# Designing an antibody Fv against ribosomal protein bL21c

The target, large ribosomal subunit protein bL21c: MLYAIIEADGKQMWIEPGKYYDVNYIPGEPGDYIQFNKVLVLRQENDIYVGKPCIQSIIIKAKILKHLKSKKITVFKIKPKKNSRKKQGHRQKLTRLLIEEFYNQI

The starting Fv: VH: QVQLVQSGAEVKKPGSSVKVSCKASGYTSTDSYMSWVRQAPGQGLEYLGYIYFSNDYANYNDKFKGRVTITADKSTSTAYMELSSLRSEDTAVYYCARPKGLFGGSGLAVWGQGTMVTVSS VL: DVVMTQSPLSLPVTLGQPASISCRSSQSLLDSNGNNWLYWFQQRPGQSPRRLIYKASNRDSGVPDRFSGSGSGTDFTLKISRVEAEDVGVYYCMQHFPTPATFGQGTKLEIK

Structure prediction before any mutation:
Amino acid sequence: MLYAIIEADGKQMWIEPGKYYDVNYIPGEPGDYIQFNKVLVLRQENDIYVGKPCIQSIIIKAKILKHLKSKKITVFKIKPKKNSRKKQGHRQKLTRLLIEEFYNQI
Amino acid sequence: QVQLVQSGAEVKKPGSSVKVSCKASGYTSTDSYMSWVRQAPGQGLEYLGYIYFSNDYANYNDKFKGRVTITADKSTSTAYMELSSLRSEDTAVYYCARPKGLFGGSGLAVWGQGTMVTVSS
Amino acid sequence: DVVMTQSPLSLPVTLGQPASISCRSSQSLLDSNGNNWLYWFQQRPGQSPRRLIYKASNRDSGVPDRFSGSGSGTDFTLKISRVEAEDVGVYYCMQHFPTPATFGQGTKLEIK
């Protein structure tokens, strides 16, 4: 069993090689590579490694698959000193990442 | 320490396929993944792709995507590379390589002995 | 793909003298954490490749201390402080970020 728990955008994420995940938008083109360097926990088979706070030797390599938007949500905007309410549709920009490789430099 | 032992040399005709095996042996570490690299006679090294034993996730160099298939048997710690539609330019030594220890990237720390594949009429 | 360019491609050296091999990448290999994703391999005649250096400057265990790596970003160097007869072979640099991993053309080290 191979997985890691990383920190991205202040959130902890469970990730596995070969799986994709949607995260907050990351600038780049489909096919571009990024890395995650805040690896908090790594499990390989029966061994669990816990960072203090991060495991420094582990890098997670991911590929941008595409950009997308989340489900539409409604946002109310109320202006000070004026009794008006403005209804806005909002969709969070997201980036779909394929987790390819857990990388250790040793 | 971990040793990688590959299957023996093969002679193939154009248009056929070859399947090379790579078995990890030594003391009881479980491989995280295995990479494949080839070297044509008198030429440099060329990366083919890798596989994770834990979930059979494979990733390929786009140059070979569609002709190469990498598989694994985690119960025997053995990886396989199959190259189809062989041509004379596929004549090369094929290597498996892996990271060292329980943690290792695709850094190719440990190499197999190589498997010569000759494609000729 | 990232292009890795080695110089020289042929390197005749007198025993006991230093040797230096250059490797240049078509894009920076330096990440935001200060890691350089650059590796050096040695291939002795008739043998499989052997990793010498990882992360540009870190020597693998069992590699003689006469081997050292340096550089950052796009320019990297492998140095052998005193060439020995056993050092004959071909030396490759490799990058492994992004995919696919790519190798330099190789530098053939020979004794004069």

Binder residues are marked HC (heavy chain) or LC (light chain) and numbered sequentially along each chain; unmarked residues belong to the target. All structures and changes in binding came from computation, not experiment.

The site lay mostly on strands, mixing nonpolar residues such as Leu2, Leu42 and Ile59 with polar ones such as Gln44, Lys61 and Glu100. The starting HC reached Pro17, Gln44 and Glu101, while the LC covered Tyr33, Gln35 and Tyr103.

## Design 1: HC Phe103 to Tyr, HC Gly104 to Ser

Adding two hydroxyls to CDR-H3 left predicted affinity about level. HC Tyr103 still lay against Ile58 and Asn104, gaining a backbone hydrogen bond to the latter but losing Leu42. HC Ser104, like the glycine, only grazed the target. The starting Fv remained the working design.

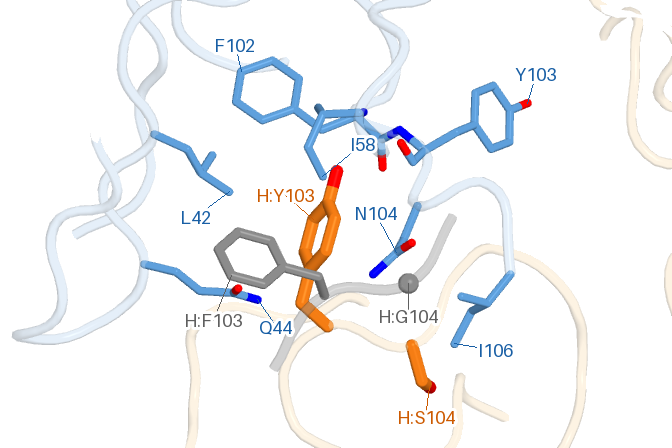
HC Phe103 to Tyr and HC Gly104 to Ser near Leu42, Ile58 and Asn104, with old side chains gray, new ones orange and target residues blue. The close-ups each come from a single predicted structure, whose polar contacts are dashed; the description keeps to bonds found in a majority of the models.

## Design 2: HC Ser106 to Thr, LC Thr99 to Ser

These swaps in the two CDR3 loops brought a predicted gain. Where serine had brushed Tyr103, HC Thr106 packed against it and formed a backbone hydrogen bond with Asn104. LC Ser99 kept the bonds to Lys61 and Glu100 and added contact with Tyr33. Either could have helped, and both entered the working design.

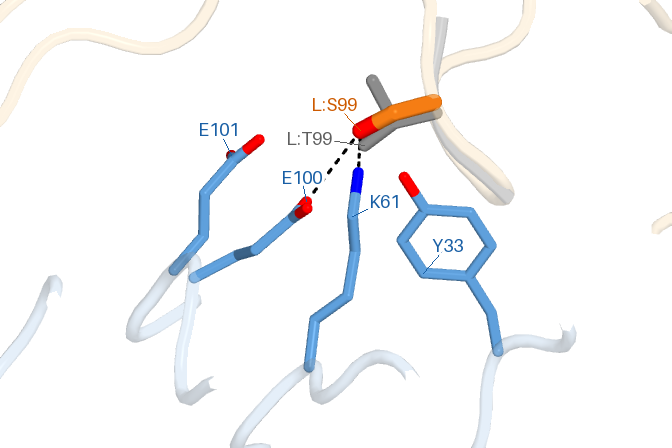
LC Thr99 to Ser beside Tyr33, Lys61 and Glu100.

## Design 3: LC Tyr54 to His, LC His96 to Val

With smaller residues at these framework and CDR-L3 positions, computed binding went down. LC His54 lost the tyrosine's packing on Ile106. LC Val96 bonded through its backbone to Lys61 and Tyr103 but no longer packed against the latter. Reduced side-chain contact may explain the result, and neither swap was kept.

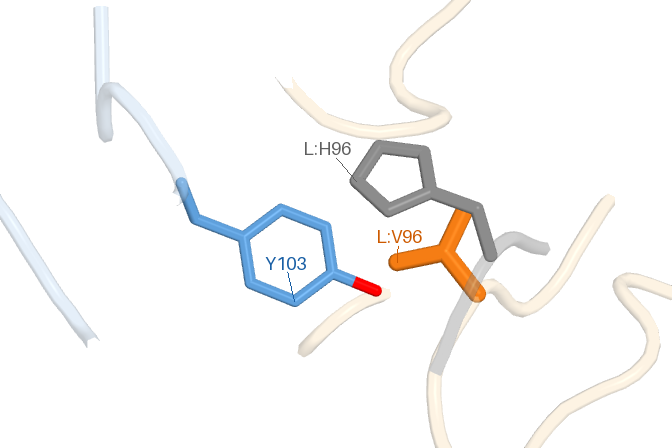
LC His96 to Val beside Tyr103.

## Design 4: LC Pro98 to Leu

Leucine in CDR-L3 caused a large predicted loss and was discarded. The proline had rested against Tyr33, and its rigid ring may have shaped the loop. The new complex could not be modelled reliably, so its contacts offered no explanation.

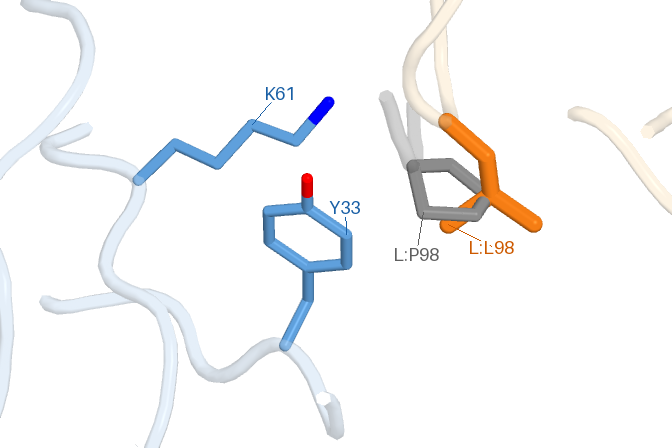
LC Pro98 to Leu, with Tyr33 and Lys61.

## Design 5: HC Gly104 to Leu

This single CDR-H3 swap was inferior by the score. Glycine had skimmed Asn104, and leucine merely skimmed Phe102, while HC Tyr50 lost its bond to the Glu100 backbone. In this loop, the added bulk apparently found little to pack against. The working design stood.

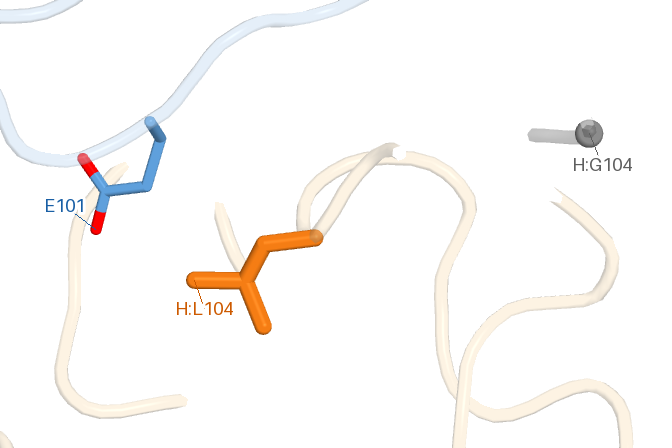
HC Gly104 to Leu near Glu101, with the old binder overlaid on the new pose.

## Design 6: HC Ser29 to Tyr, HC Gly104 to Leu, HC Thr106 to Ile

The modelled interaction got stronger with these larger residues in CDR-H1 and CDR-H3, and all three joined the working design. HC Tyr29 reached Glu45, where serine had made no steady contact. HC Leu104, replacing a barely engaged glycine, settled among Leu2, Leu42, Gln44, Phe102 and Asn104, a partly hydrophobic patch suited to leucine. HC Ile106 gave up the threonine's contacts with Tyr103 and Asn104.

Since leucine alone had given a predicted loss, one or both companion swaps probably helped it fit.

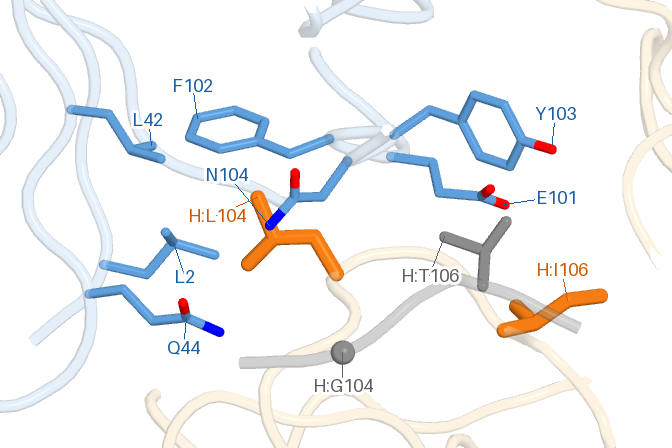
HC Gly104 to Leu and HC Thr106 to Ile near Leu2, Leu42 and Phe102, with the old binder overlaid on the new pose.

## Design 7: HC Leu102 to Asn, LC His96 to Trp, LC Phe97 to Asn

Predicted affinity fell after these CDR3 swaps, which were dropped. HC Asn102 kept the backbone bond to Gln44 but lost the packing. LC Trp96 lay against Glu101 instead of hydrogen bonding to it, and LC Asn97 traded packing on Tyr33 and Lys61 for a bond to Tyr103. Small amides may have been poor substitutes for nonpolar surface.

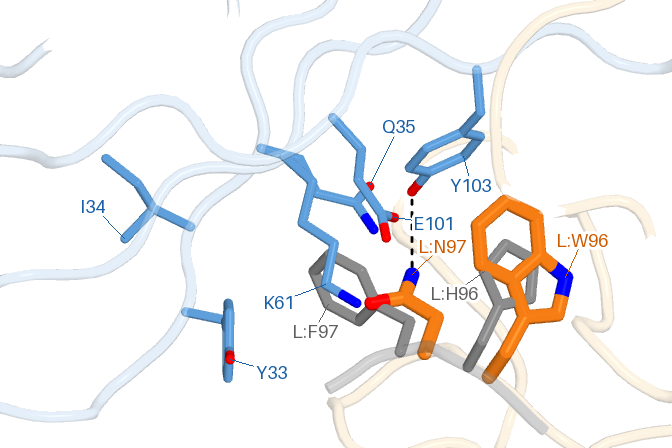
LC His96 to Trp and LC Phe97 to Asn among Tyr33, Lys61, Glu101 and Tyr103.

## Design 8: HC Tyr29 to Glu, LC Ser32 to Arg

Putting a charge in each CDR1 loop made the modelled interaction weaker. HC Glu29 hardly met Glu45, where the tyrosine had packed, perhaps because like charges repel. LC Arg32 leaned on Gln35 but lacked the serine's hydrogen bonds to Gln35 and Asn37. Neither was retained.

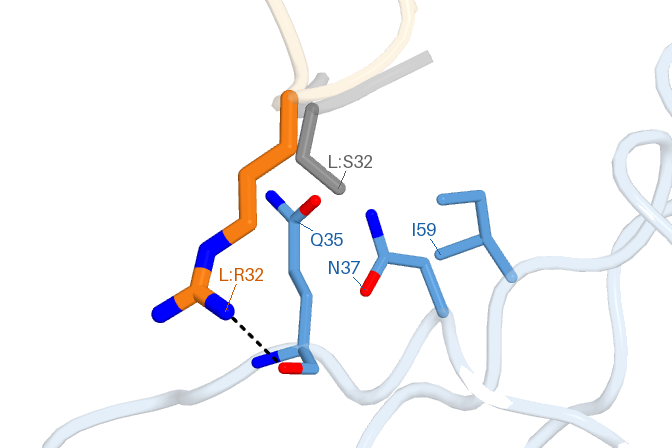
LC Ser32 to Arg near Gln35, Asn37 and Ile59.

## Design 9: HC Leu102 to Arg

With arginine at this CDR-H3 position, predicted affinity rose. It preserved the leucine's packing and backbone bond with Gln44, while adding a salt bridge to Asp47 and a hydrogen bond to Tyr49. Its long stem apparently did the leucine's job as its charged tip reached new partners. This became the working design.

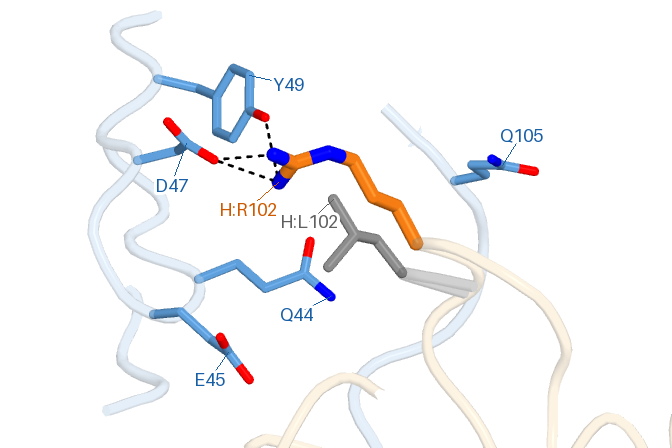
HC Leu102 to Arg beside Gln44, Asp47 and Tyr49.

## Design 10: HC Asp31 to Leu, HC Gly105 to Phe

These hydrophobic swaps in CDR-H1 and CDR-H3 gave a predicted loss and were set aside. Despite the nearby charge of Glu45, HC Asp31 had bonded to the backbones of Met1, Leu2 and Glu45; leucine held no lasting contact. HC Phe105 reached Asn104 and Ile106 but lost the glycine's backbone bond with Phe102. The new packing seemingly could not repay the missing bonds.

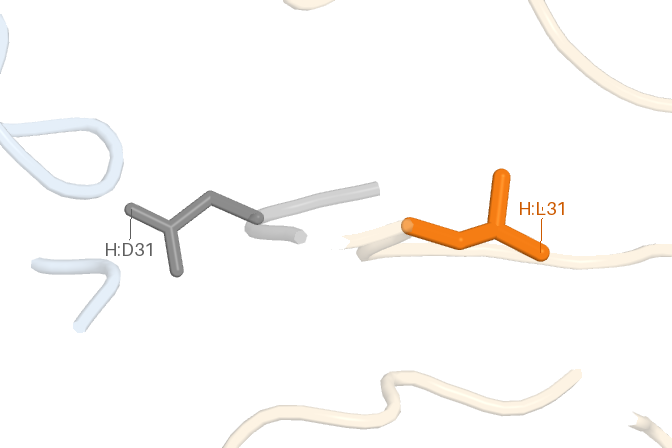
HC Asp31 to Leu, with the old binder overlaid on the new pose and no target residue near enough to draw.

## Design 11: HC Leu104 to Gly, HC Ile106 to Thr

Computed binding went down sharply when these earlier CDR-H3 residues returned. Glycine surrendered the leucine's packing on Leu2, Leu42, Phe102 and Tyr103, and HC Thr106 lacked the isoleucine's backbone bond to Glu101. Uncovering the hydrophobic patch was a likely cost. The working design was unchanged.

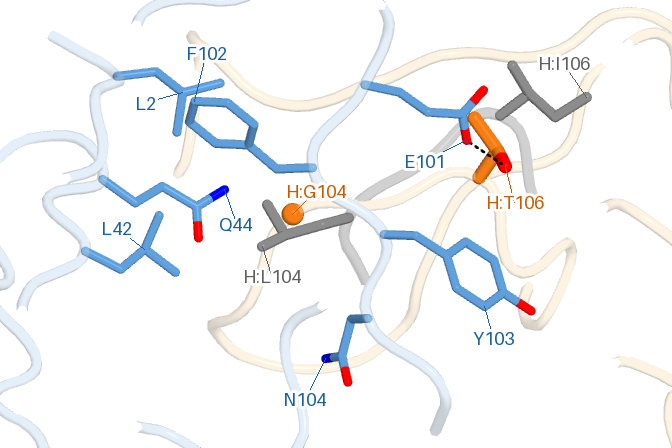
HC Leu104 to Gly and HC Ile106 to Thr near Leu2, Leu42, Glu101 and Phe102.

## Design 12: HC Tyr33 to Asp, HC Leu104 to Gly

Pairing the same glycine with a CDR-H1 aspartate was far inferior by the score. HC Tyr33 had packed on Glu101 and bonded to the backbones of Glu100 and Phe102; aspartate instead set a like charge beside Glu101. HC Gly104 kept the backbone bond with Asn104 but none of the packing. Both swaps plausibly contributed, and both were dropped.

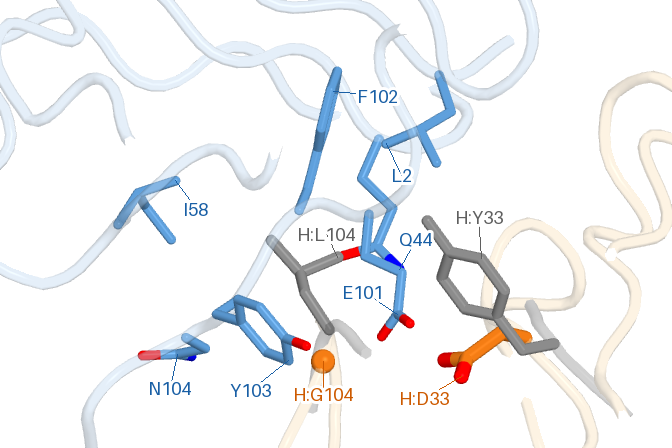
HC Tyr33 to Asp and HC Leu104 to Gly near Leu2, Glu101 and Phe102.

## Design 13: LC Asn36 to Phe, LC Trp37 to Val, LC Phe97 to His

These CDR-L1 and CDR-L3 swaps weakened the modelled interaction and were not kept. LC Phe36 found no stable partner, where asparagine had grazed Tyr103. LC Val37 still met Tyr103 but lost Ile59 and Lys61, and LC His97 engaged Gln35 in place of Tyr33, Ile34 and Lys61. The original aromatic rings probably covered this face better.

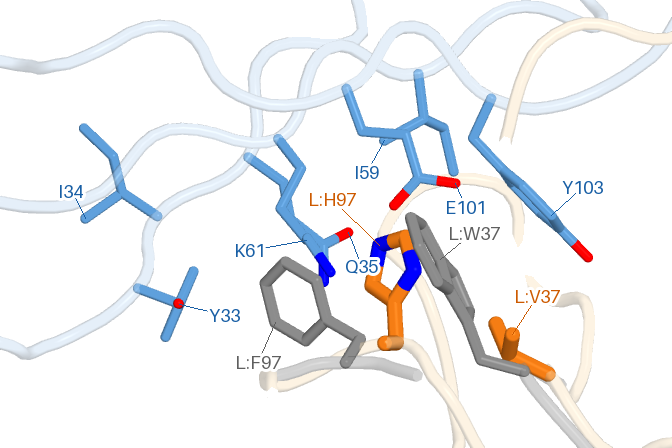
LC Trp37 to Val and LC Phe97 to His among Tyr33, Gln35, Ile59, Lys61 and Tyr103.

## Design 14: HC Arg102 to Pro, LC Ser99 to Thr

Predicted affinity fell steeply with this CDR3 pair, so the working design stood. Proline still touched Gln44 but, having neither a backbone NH nor a charged tip, lost the bonds to Gln44, Asp47 and Tyr49. LC Thr99 exchanged a bond to Lys61 for one to Tyr33. Proline seemed the likelier cause, though it was not tested alone.

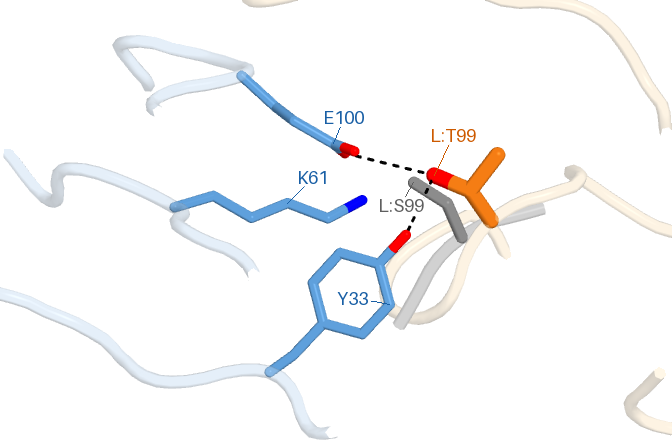
LC Ser99 to Thr beside Tyr33, Lys61 and Glu100.

## Design 15: HC Arg102 to His, HC Phe103 to Tyr, LC Ser32 to Asn

A predicted loss followed these CDR-H3 and CDR-L1 swaps, and none was carried forward. The shorter HC His102 retained only the backbone bond to Gln44. HC Tyr103 stayed on Asn104 but shifted from Tyr103 to Ile106, and LC Asn32 lost the bonds to Gln35 and Asn37. The missing polar contacts may account for the decline.

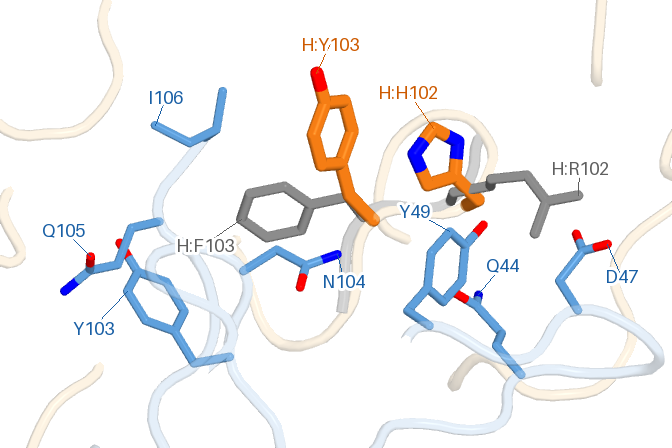
HC Arg102 to His and HC Phe103 to Tyr near Gln44, Asp47, Tyr49 and Asn104.

## Design 16: LC Pro98 to Tyr

Tyrosine in CDR-L3 sent computed binding down and was not adopted. Although larger, it lost the proline's contact with Tyr33 and made no steady one of its own, again suggesting that a compact, rigid residue suited this position.

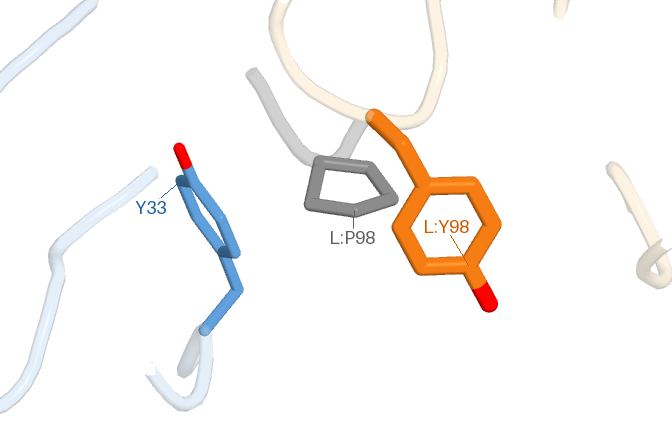
LC Pro98 to Tyr beside Tyr33.

## The final design

The best overall was design 9: VH: QVQLVQSGAEVKKPGSSVKVSCKASGYTYTDSYMSWVRQAPGQGLEYLGYIYFSNDYANYNDKFKGRVTITADKSTSTAYMELSSLRSEDTAVYYCARPKGRFLGIGLAVWGQGTMVTVSS VL: DVVMTQSPLSLPVTLGQPASISCRSSQSLLDSNGNNWLYWFQQRPGQSPRRLIYKASNRDSGVPDRFSGSGSGTDFTLKISRVEAEDVGVYYCMQHFPSPATFGQGTKLEIK

It differed from the start by HC Ser29 to Tyr, HC Leu102 to Arg, HC Gly104 to Leu, HC Ser106 to Ile and LC Thr99 to Ser. It was far superior to the start by the score, with moderate confidence in the modelled interface.

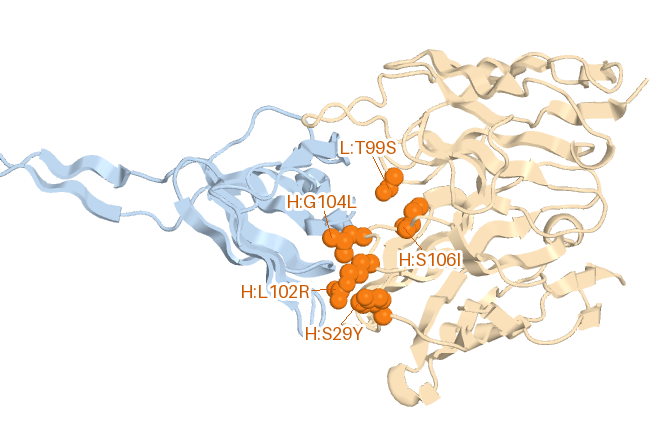
The final complex, with the target pale blue, the binder pale orange and side chains that differ from the start as orange spheres.

## What this target wants from a binder

In CDR-H3, the predictions favored a long, positive side chain at HC 102 to reach past Gln44 to Asp47 and Tyr49; this was the only gain traced to a single swap. They also favored leucine at HC 104 against Leu2, Leu42 and Phe102, but only in designs that carried HC Tyr29 and HC Ile106.

Around that loop, mostly on the evidence of combined swaps, they favored aromatic rings at HC 33 against Glu101 and at LC 37 and LC 97 around Lys61. Short hydrogen-bonding side chains suited HC 31, LC 32 and LC 99, while histidine suited LC 96 and proline LC 98.

The predictions argued against new acidic residues beside Glu45 or Glu101, bulky replacements for LC Pro98 or LC Ser32, and shrinking the side chains that covered the target's nonpolar patches.